Nanobody mutations against a biotin carboxyl carrier protein

The binder covered a patch of short strands and loops, rich in methionine and dotted with charges, on the biotin carboxyl carrier subunit of an acetyl-CoA carboxylase from the Terrabacteria group. All structures and binding outcomes here came from computational prediction, and none was measured in an assay.

Target sequence: MEIVAPLTGNVWRILVSEGDVVSAGDTLVILESMKMEINVDTVFDGTVVKILKQEGEMVQGDEPLIILD

Starting nanobody sequence: EVQLVESGGGLVQPGGSLRLSCAASGFTVSSYLMAWFRQAPGKEREGVSGIILRVNFTYYADSVKGRFTISSDNAKNTVYLQMNSLRPEDTAVYYCARVDESELSSPYGLDGIYWGKGTLVTVSS

Backbone model:
Amino acid sequence: MEIVAPLTGNVWRILVSEGDVVSAGDTLVILESMKMEINVDTVFDGTVVKILKQEGEMVQGDEPLIILD
Amino acid sequence: EVQLVESGGGLVQPGGSLRLSCAASGFTVSSYLMAWFRQAPGKEREGVSGIILRVNFTYYADSVKGRFTISSDNAKNTVYLQMNSLRPEDTAVYYCARVDESELSSPYGLDGIYWGKGTLVTVSS
């Protein structure tokens, strides 16, 4: 399962590490866009398998950020 | 021609509610990120809430979470902001905005945004 960026922005914070167990509704990434901090939450329960981006990296909408298992 | 026309502002007592409307023309609201911003006297314009219908995503500034709800009626090409539990600090001109994400070159700027004319909300006893 891929967690994707909902909109274009800068990756401000990544709140999880590979191996973390997460539940639906948990915030995994905070993006900066339009002078706002925008939470990217998971809609799935799972374990973080891979983090595809780094803090400070610009991403576009639909771009994968995190893989859950 | 792209146009955004806000309505629904007014004077309301603390704890009251208002619903703002943004009627859009010249484009389809479901194809863009639509947002509400506000600007209080002497302050910078700040984001309030946004909706991206394509991906069923909404977001809110921390100061309004739980009190404000953004929504849309695609048949009317209109976006709404339901504002509940209003506080004096919510007093501002509220602007509807269409965001062209491809024109966002910086997270610290508001370039690439089409602005409405604004509607004044005053929360006061």
């Amino acid at each position: 399962m891929e967690i994707v960026a909902p909109l274009t922005g800068n990756v401000w914070r990544i709140l999880v590490s590979e191996g973390d167990v997460v539940s639906a509704g948990d915030t995994l990434v905070i993006l900066e866009s339009m002078k706002m901090e925008i939470n990217v939450d998971t809609v799935f329960d799972g374990t973080v398998v891979k983090i595809l981006k780094q803090e400070g990296e610009m991403v576009q909408g639909d771009e994968p950020l995190i893989i859950l298992d | 021609e792209v146009q955004l026309v806000e309505s629904g502002g007014g004077l309301v007592q603390p704890g009251g509610s208002l619903r703002l409307s943004c009627a859009a023309s010249g484009f389809t609201v479901s194809s863009y990120l639509m947002a509400w911003f506000r600007q209080a006297p002497g302050k910078e314009r700040e984001g309030v809430s946004g909706i991206i219908l394509r991906v069923n995503f909404t977001y809110y500034a921390d100061s309004v979470k739980g009190r404000f709800t953004i929504s849309s009626d695609n048949a009317k090409n209109t976006v709404y902001l339901q504002m509940n539990s209003l506080r004096p600090e919510d007093t501002a001109v509220y602007y509807c905005a269409r965001v062209d994400e491809s024109e966002l070159s910086s997270p610290y700027g508001l370039d690439g945004i089409y602005w409405g004319k604004g509607t004044l909300v005053t929360v006061s006893s």

Numbering runs sequentially along each chain, without an antibody scheme. At the start, binder side chains from CDR1, CDR3 and the framework surrounded target M34, while CDR2 lay over target P6, M36 and I38. Binder E44 and R54 formed salt bridges with target K35 and D62, respectively. Each round was compared with the template, the best design up to that point.

After V to G at position 55, predicted affinity was level with the template's. This CDR2 valine had only grazed target P6 and D62, and glycine made no lasting contact, so there was probably little to lose. The mutation was not kept.

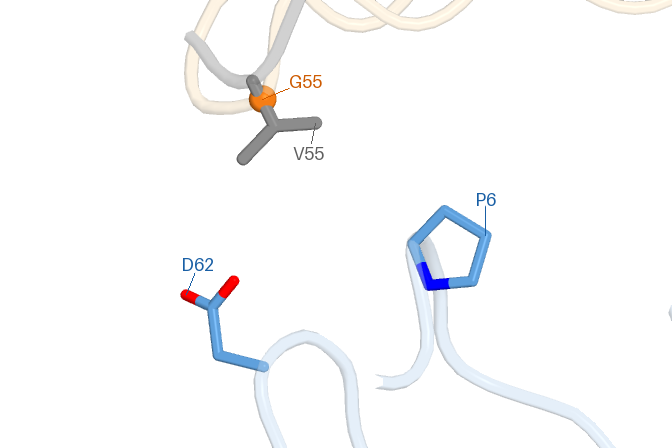
V to G at position 55 beside target P6 and D62, with the old side chain gray, the new one orange and target residues blue. Here and below, any dashes link polar atoms that lie close in one sampled model; some don't hold up in repeat predictions, and the text doesn't count them.

The V to F mutant at position 99 was expected to bind far less avidly than the template. Valine in CDR3 had rested against target M34, whereas the mutant could not be placed with confidence. A rigid ring may have fitted poorly among the side chains around that methionine.

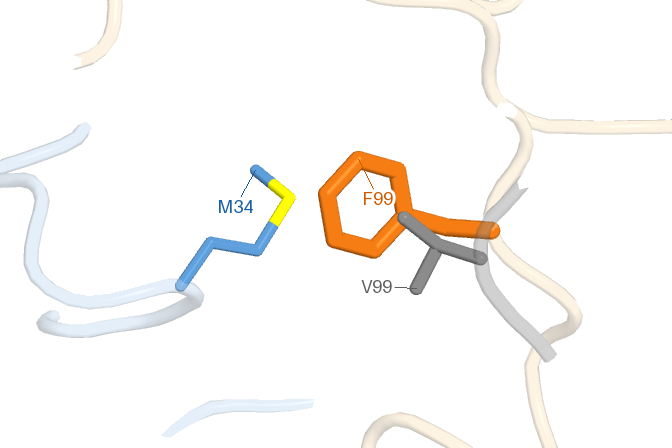
V to F at position 99, with target M34.

The sequence containing L to P at position 110 was predicted to bind much more loosely. The CDR3 leucine had covered target M34 and K35, and no reliable complex emerged without it. Proline has less nonpolar reach and restricts the backbone, and either could have mattered.

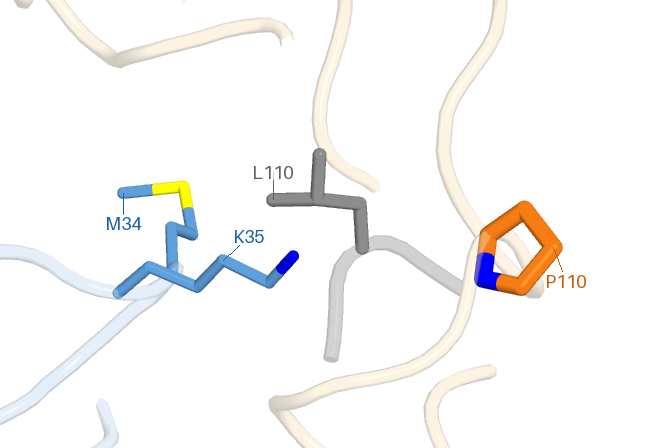
L to P at position 110, laid onto the template's pose, with target M34 and K35.

With E to M at position 101, computed affinity decreased sharply. This CDR3 glutamate had touched target L7 and hydrogen-bonded to target T8, including its backbone. Methionine's side chain is a poor partner for such bonds, which may explain why the mutant's position was uncertain.

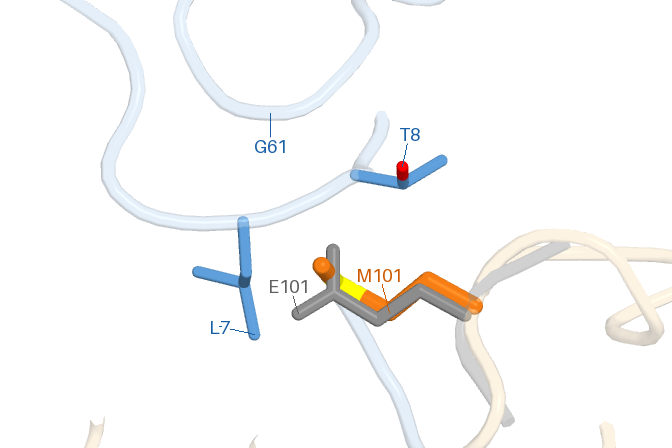
E to M at position 101, with target L7, T8 and G61.

The predicted outcome for F to Y at position 57 was a loss. Phenylalanine in CDR2 had lain against target P6 and I38. Tyrosine kept P6 and hydrogen-bonded to the backbone of target N39, but gave up I38, while binder E101 lost its bond to the backbone of target T8. The new bond apparently did not repay those losses.

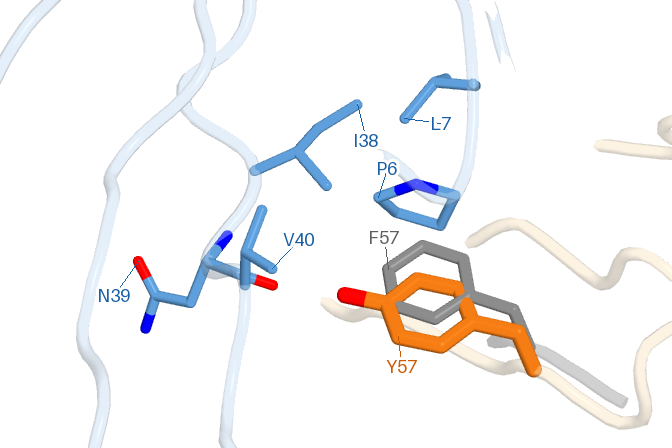
F to Y at position 57, with target P6, L7, I38, N39 and V40.

In the model, L to E at position 104 left the binder much worse at binding. The CDR3 leucine had been part of the cover over target M34, and the mutant had no dependable binding geometry. Bringing a carboxylate against a nonpolar side chain was probably costly.

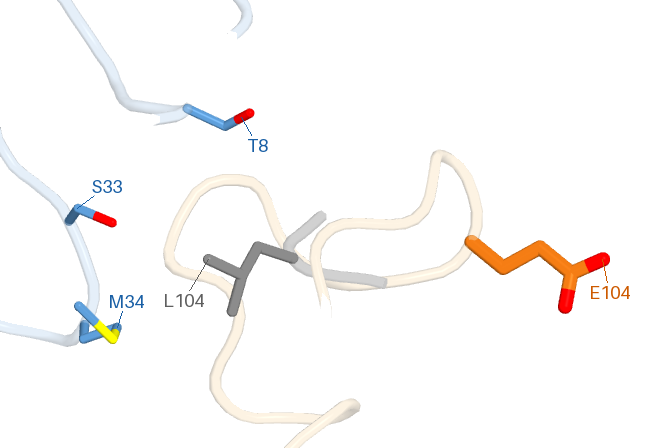
L to E at position 104, laid onto the template's pose, with target T8, S33 and M34.

After Y to P at position 59, the binder showed predicted parity with the template. Proline in CDR2 still met target M36 and I38, suggesting that an aromatic ring was dispensable. Elsewhere, binder L33 left target L7, binder L110 left target M34, and binder P107 lost its backbone bond with target K35, all without evident cost. The template stood.

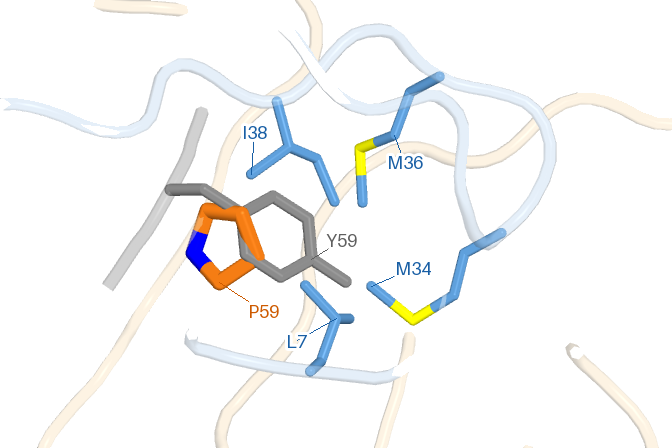
Y to P at position 59, with target L7, M34, M36 and I38.

The I to N mutant at position 52 was expected to bind far less avidly. It yielded no trustworthy pose, although the CDR2 isoleucine had only brushed target P6 and L7. Such light contact did not explain the loss; the residue may have supported the loop's shape.

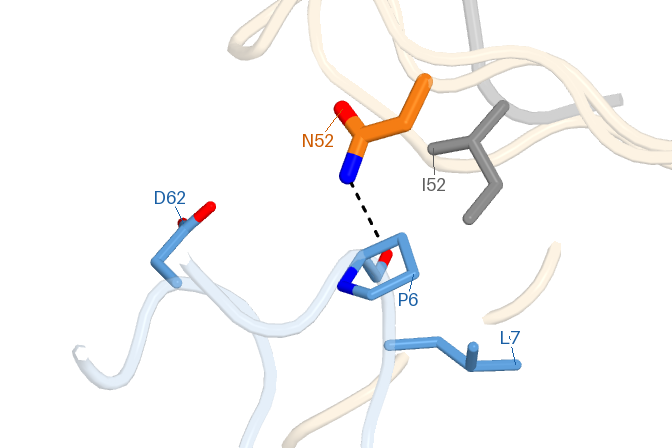
I to N at position 52, with target P6, L7 and D62.

The sequence containing Y to I at position 108 bound with about the same modelled tightness. Isoleucine in CDR3 kept tyrosine's packing against target E32 but lost the hydrogen bond to it. It also took over the backbone bond with target K35 from binder P107, which shifted from target N10 to G9. The exchanges seemed to balance, and the template was retained.

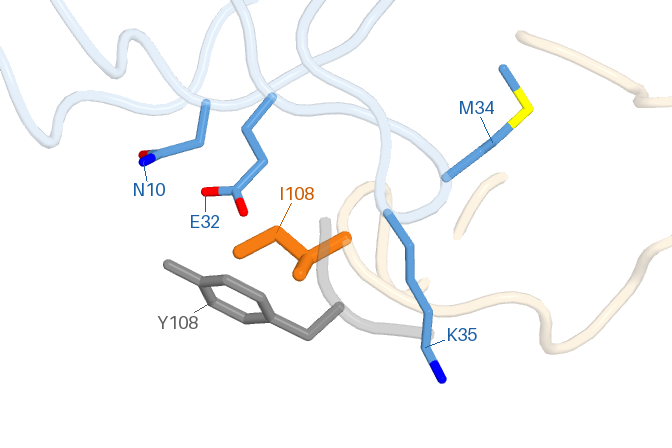
Y to I at position 108, with target N10, E32, M34 and K35.

With F to N at position 57, predicted affinity decreased steeply, and the complex was poorly defined. A small polar amide presumably could not replace the ring's broad contact with target P6 and I38.

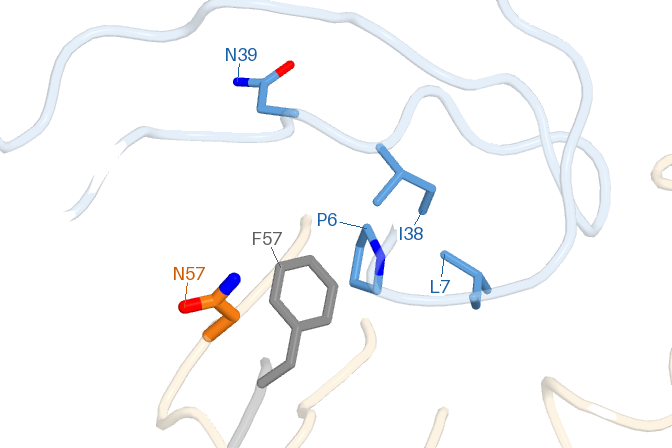
F to N at position 57, with target P6, L7, I38 and N39.

The computed outcome for I to V at position 52, Y to F at 59, E to T at 101 and S to F at 105 together was a wash. In CDR2, V52 just reached target P6, and F59 added target L7 and M34 to its contacts with M36 and I38. In CDR3, T101 held target T8 only through its own backbone, and F105 lost serine's faint contact with target M58. Binder L33 left target L7, and binder P107 lost target N10 and K35. Gains may have masked losses, and none of these mutations was carried forward from this round.

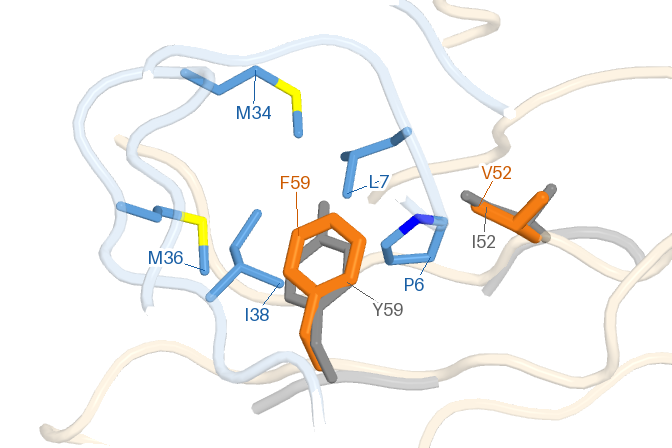
Y to F at position 59 and I to V at 52, with target P6, L7, M34, M36 and I38.

In the model, I to L at position 52 made the binder far worse at binding, with no settled pose. Leucine is as nonpolar as isoleucine, so the slight contacts with target P6 and L7 offered no explanation. Branching at the beta carbon, which isoleucine and valine share and leucine and asparagine lack, may have mattered.

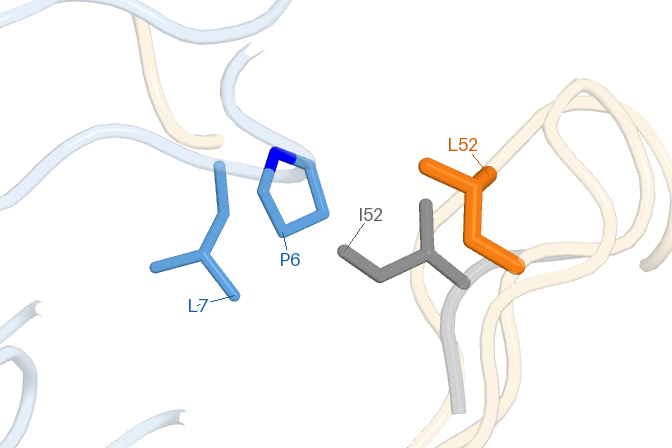
I to L at position 52, with target P6 and L7.

After L to K at position 110, the binder showed a large predicted loss in affinity and could not be positioned reliably. Lysine would have put a positive charge near target K35 and M34. Together with the proline result, this suggested a need for leucine's nonpolar bulk.

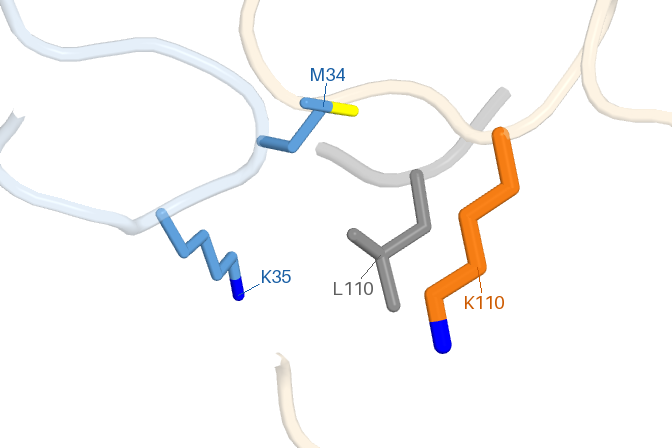
L to K at position 110, with target M34 and K35.

The V to R mutant at position 99 was expected to bind more avidly than the template. Arginine kept the contact with target M34 and added hydrogen bonds to target S33 and the backbone of T8. Unlike phenylalanine, it offered a flexible nonpolar stem with a bond-donating tip, which probably suited this boundary between nonpolar and polar surface. Binder L104 and P107 settled against target T8, and P107 also reached target G9. Binder E101, P107 and Y108 gave up, respectively, packing with target L7 and bonds to target K35 and E32. This became the template.

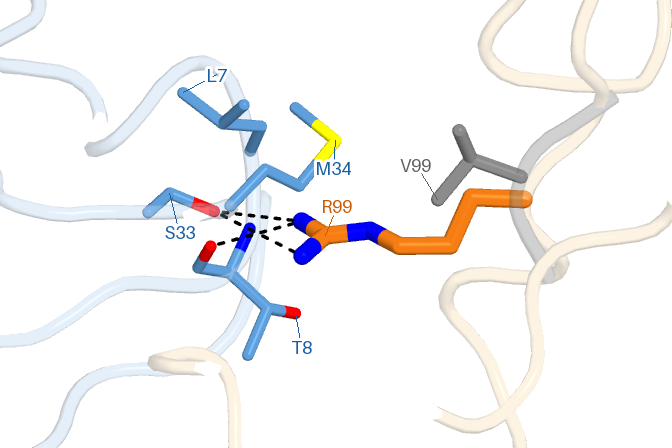
V to R at position 99, with target L7, T8, S33 and M34.

The sequence containing I to L at position 113 was predicted to bind more tightly. Both residues met target M34 from CDR3, so the visible changes lay elsewhere. Binder P107 gained a backbone bond to target S33, while binder Y108 left target N10, bonded to the backbone of M34 and leaned on K35. Leucine's shape may have let the loop seat better. It joined R99 in the template.

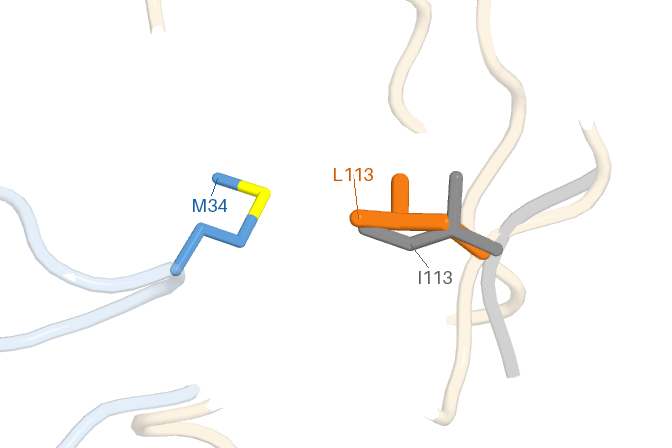
I to L at position 113, with target M34.

With F to E at position 57, computed affinity decreased greatly, and no credible complex was found. A charge in place of the ring over target P6 and I38 was probably unfavorable, in keeping with the other polar replacements here.

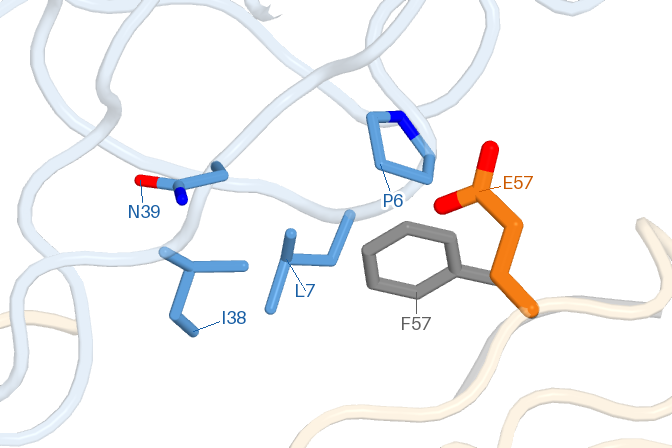
F to E at position 57, laid onto the template's pose, with target P6, L7, I38 and N39.

The predicted outcome for I to V at position 52, S to D at 105, Y to H at 108 and G to S at 109 together was a gain. H108 kept tyrosine's packing against target E32 and K35 but traded backbone bonds with M34 and K35 for a hydrogen bond to E32, a natural partner for histidine. V52 and D105 stayed marginal, and S109 lost glycine's light touch on target M34 and K35. Binder F57 and Y59 both reached target L7, with Y59 leaving target M34. No single mutation could be credited, and all four entered the template.

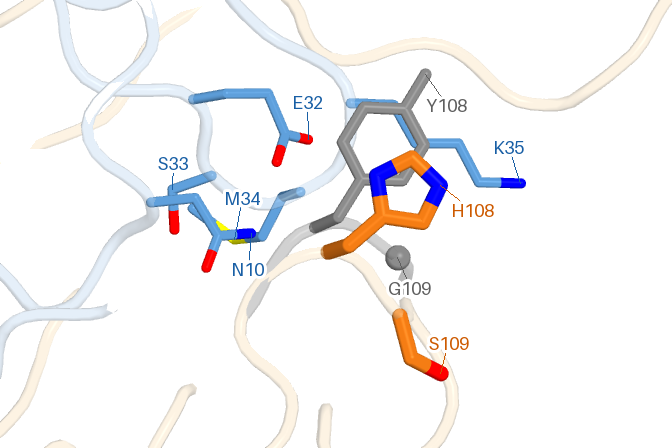
Y to H at position 108 and G to S at 109, with target N10, E32, S33, M34 and K35.

In the model, Y to F at position 59, L to F at 104, D to G at 105 and P to E at 107 together left the binder worse at binding. F59 added target M34, and F104 spread from target T8 over M58, V59 and Q60 but lost leucine's backbone bond to Q60. G105 made no stable contact. E107 moved from target T8 and G9 to N10 and E32, bringing like charges close, and its backbone bond switched from target M34 to K35. Binder L110 gained target K35 as binder H108 left it, and binder E101 lost a bond to target T8. A looser hold around T8 may have outweighed the added packing, though no mutation was isolated. The template was unchanged.

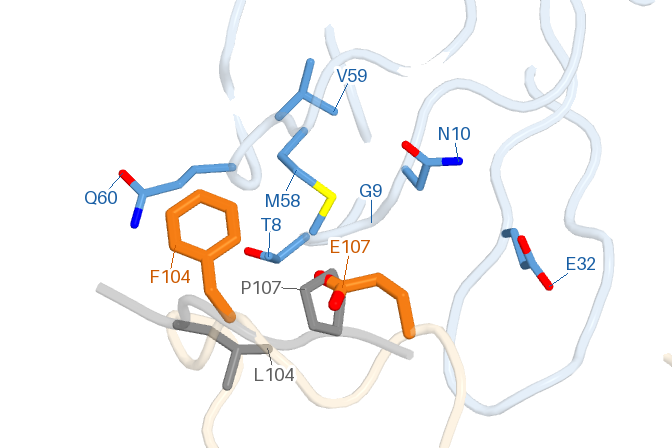
P to E at position 107 and L to F at 104, with target T8, G9, N10, E32, M58, V59 and Q60.

The best design overall carried V52, R99, D105, H108, S109 and L113. It was predicted to bind far better than the starting nanobody, with a confidently modelled interface.

Final nanobody sequence: EVQLVESGGGLVQPGGSLRLSCAASGFTVSSYLMAWFRQAPGKEREGVSGIVLRVNFTYYADSVKGRFTISSDNAKNTVYLQMNSLRPEDTAVYYCARRDESELDSPHSLDGLYWGKGTLVTVSS

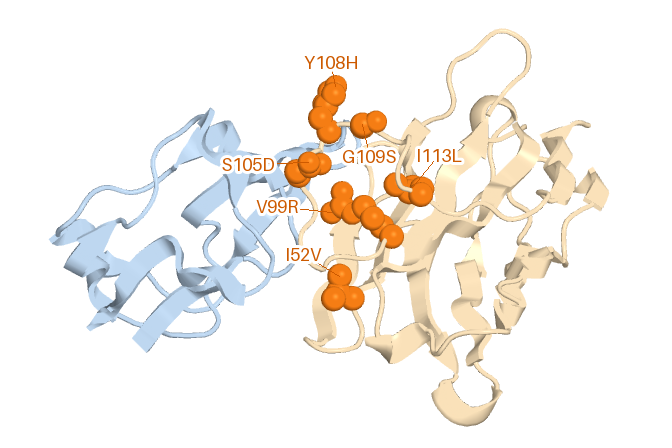
The whole final complex, with the target pale blue, the binder pale orange and side chains that differ from the start as orange spheres.

The predictions favored a nonpolar enclosure for target M34, supplied by binder L33, F37, L110, L113 and the stem of R99. Beside it they favored hydrogen bonds from binder R99 and E101 to target T8 and from R99 to target S33, with binder L104 and P107 packed against T8. Over target P6, L7, M36 and I38, they favored phenylalanine at binder position 57, tolerated more variety at 59, and appeared to need a beta-branched residue at 52. At the edges, binder R54 paired with target D62, though it was never varied, and H108 bonded to target E32, while 55 and 108 accepted substitution. The changes to avoid, on these predictions, were polar groups at 57, leucine or asparagine at 52, phenylalanine at 99, methionine at 101, glutamate at 104, and proline or lysine at 110.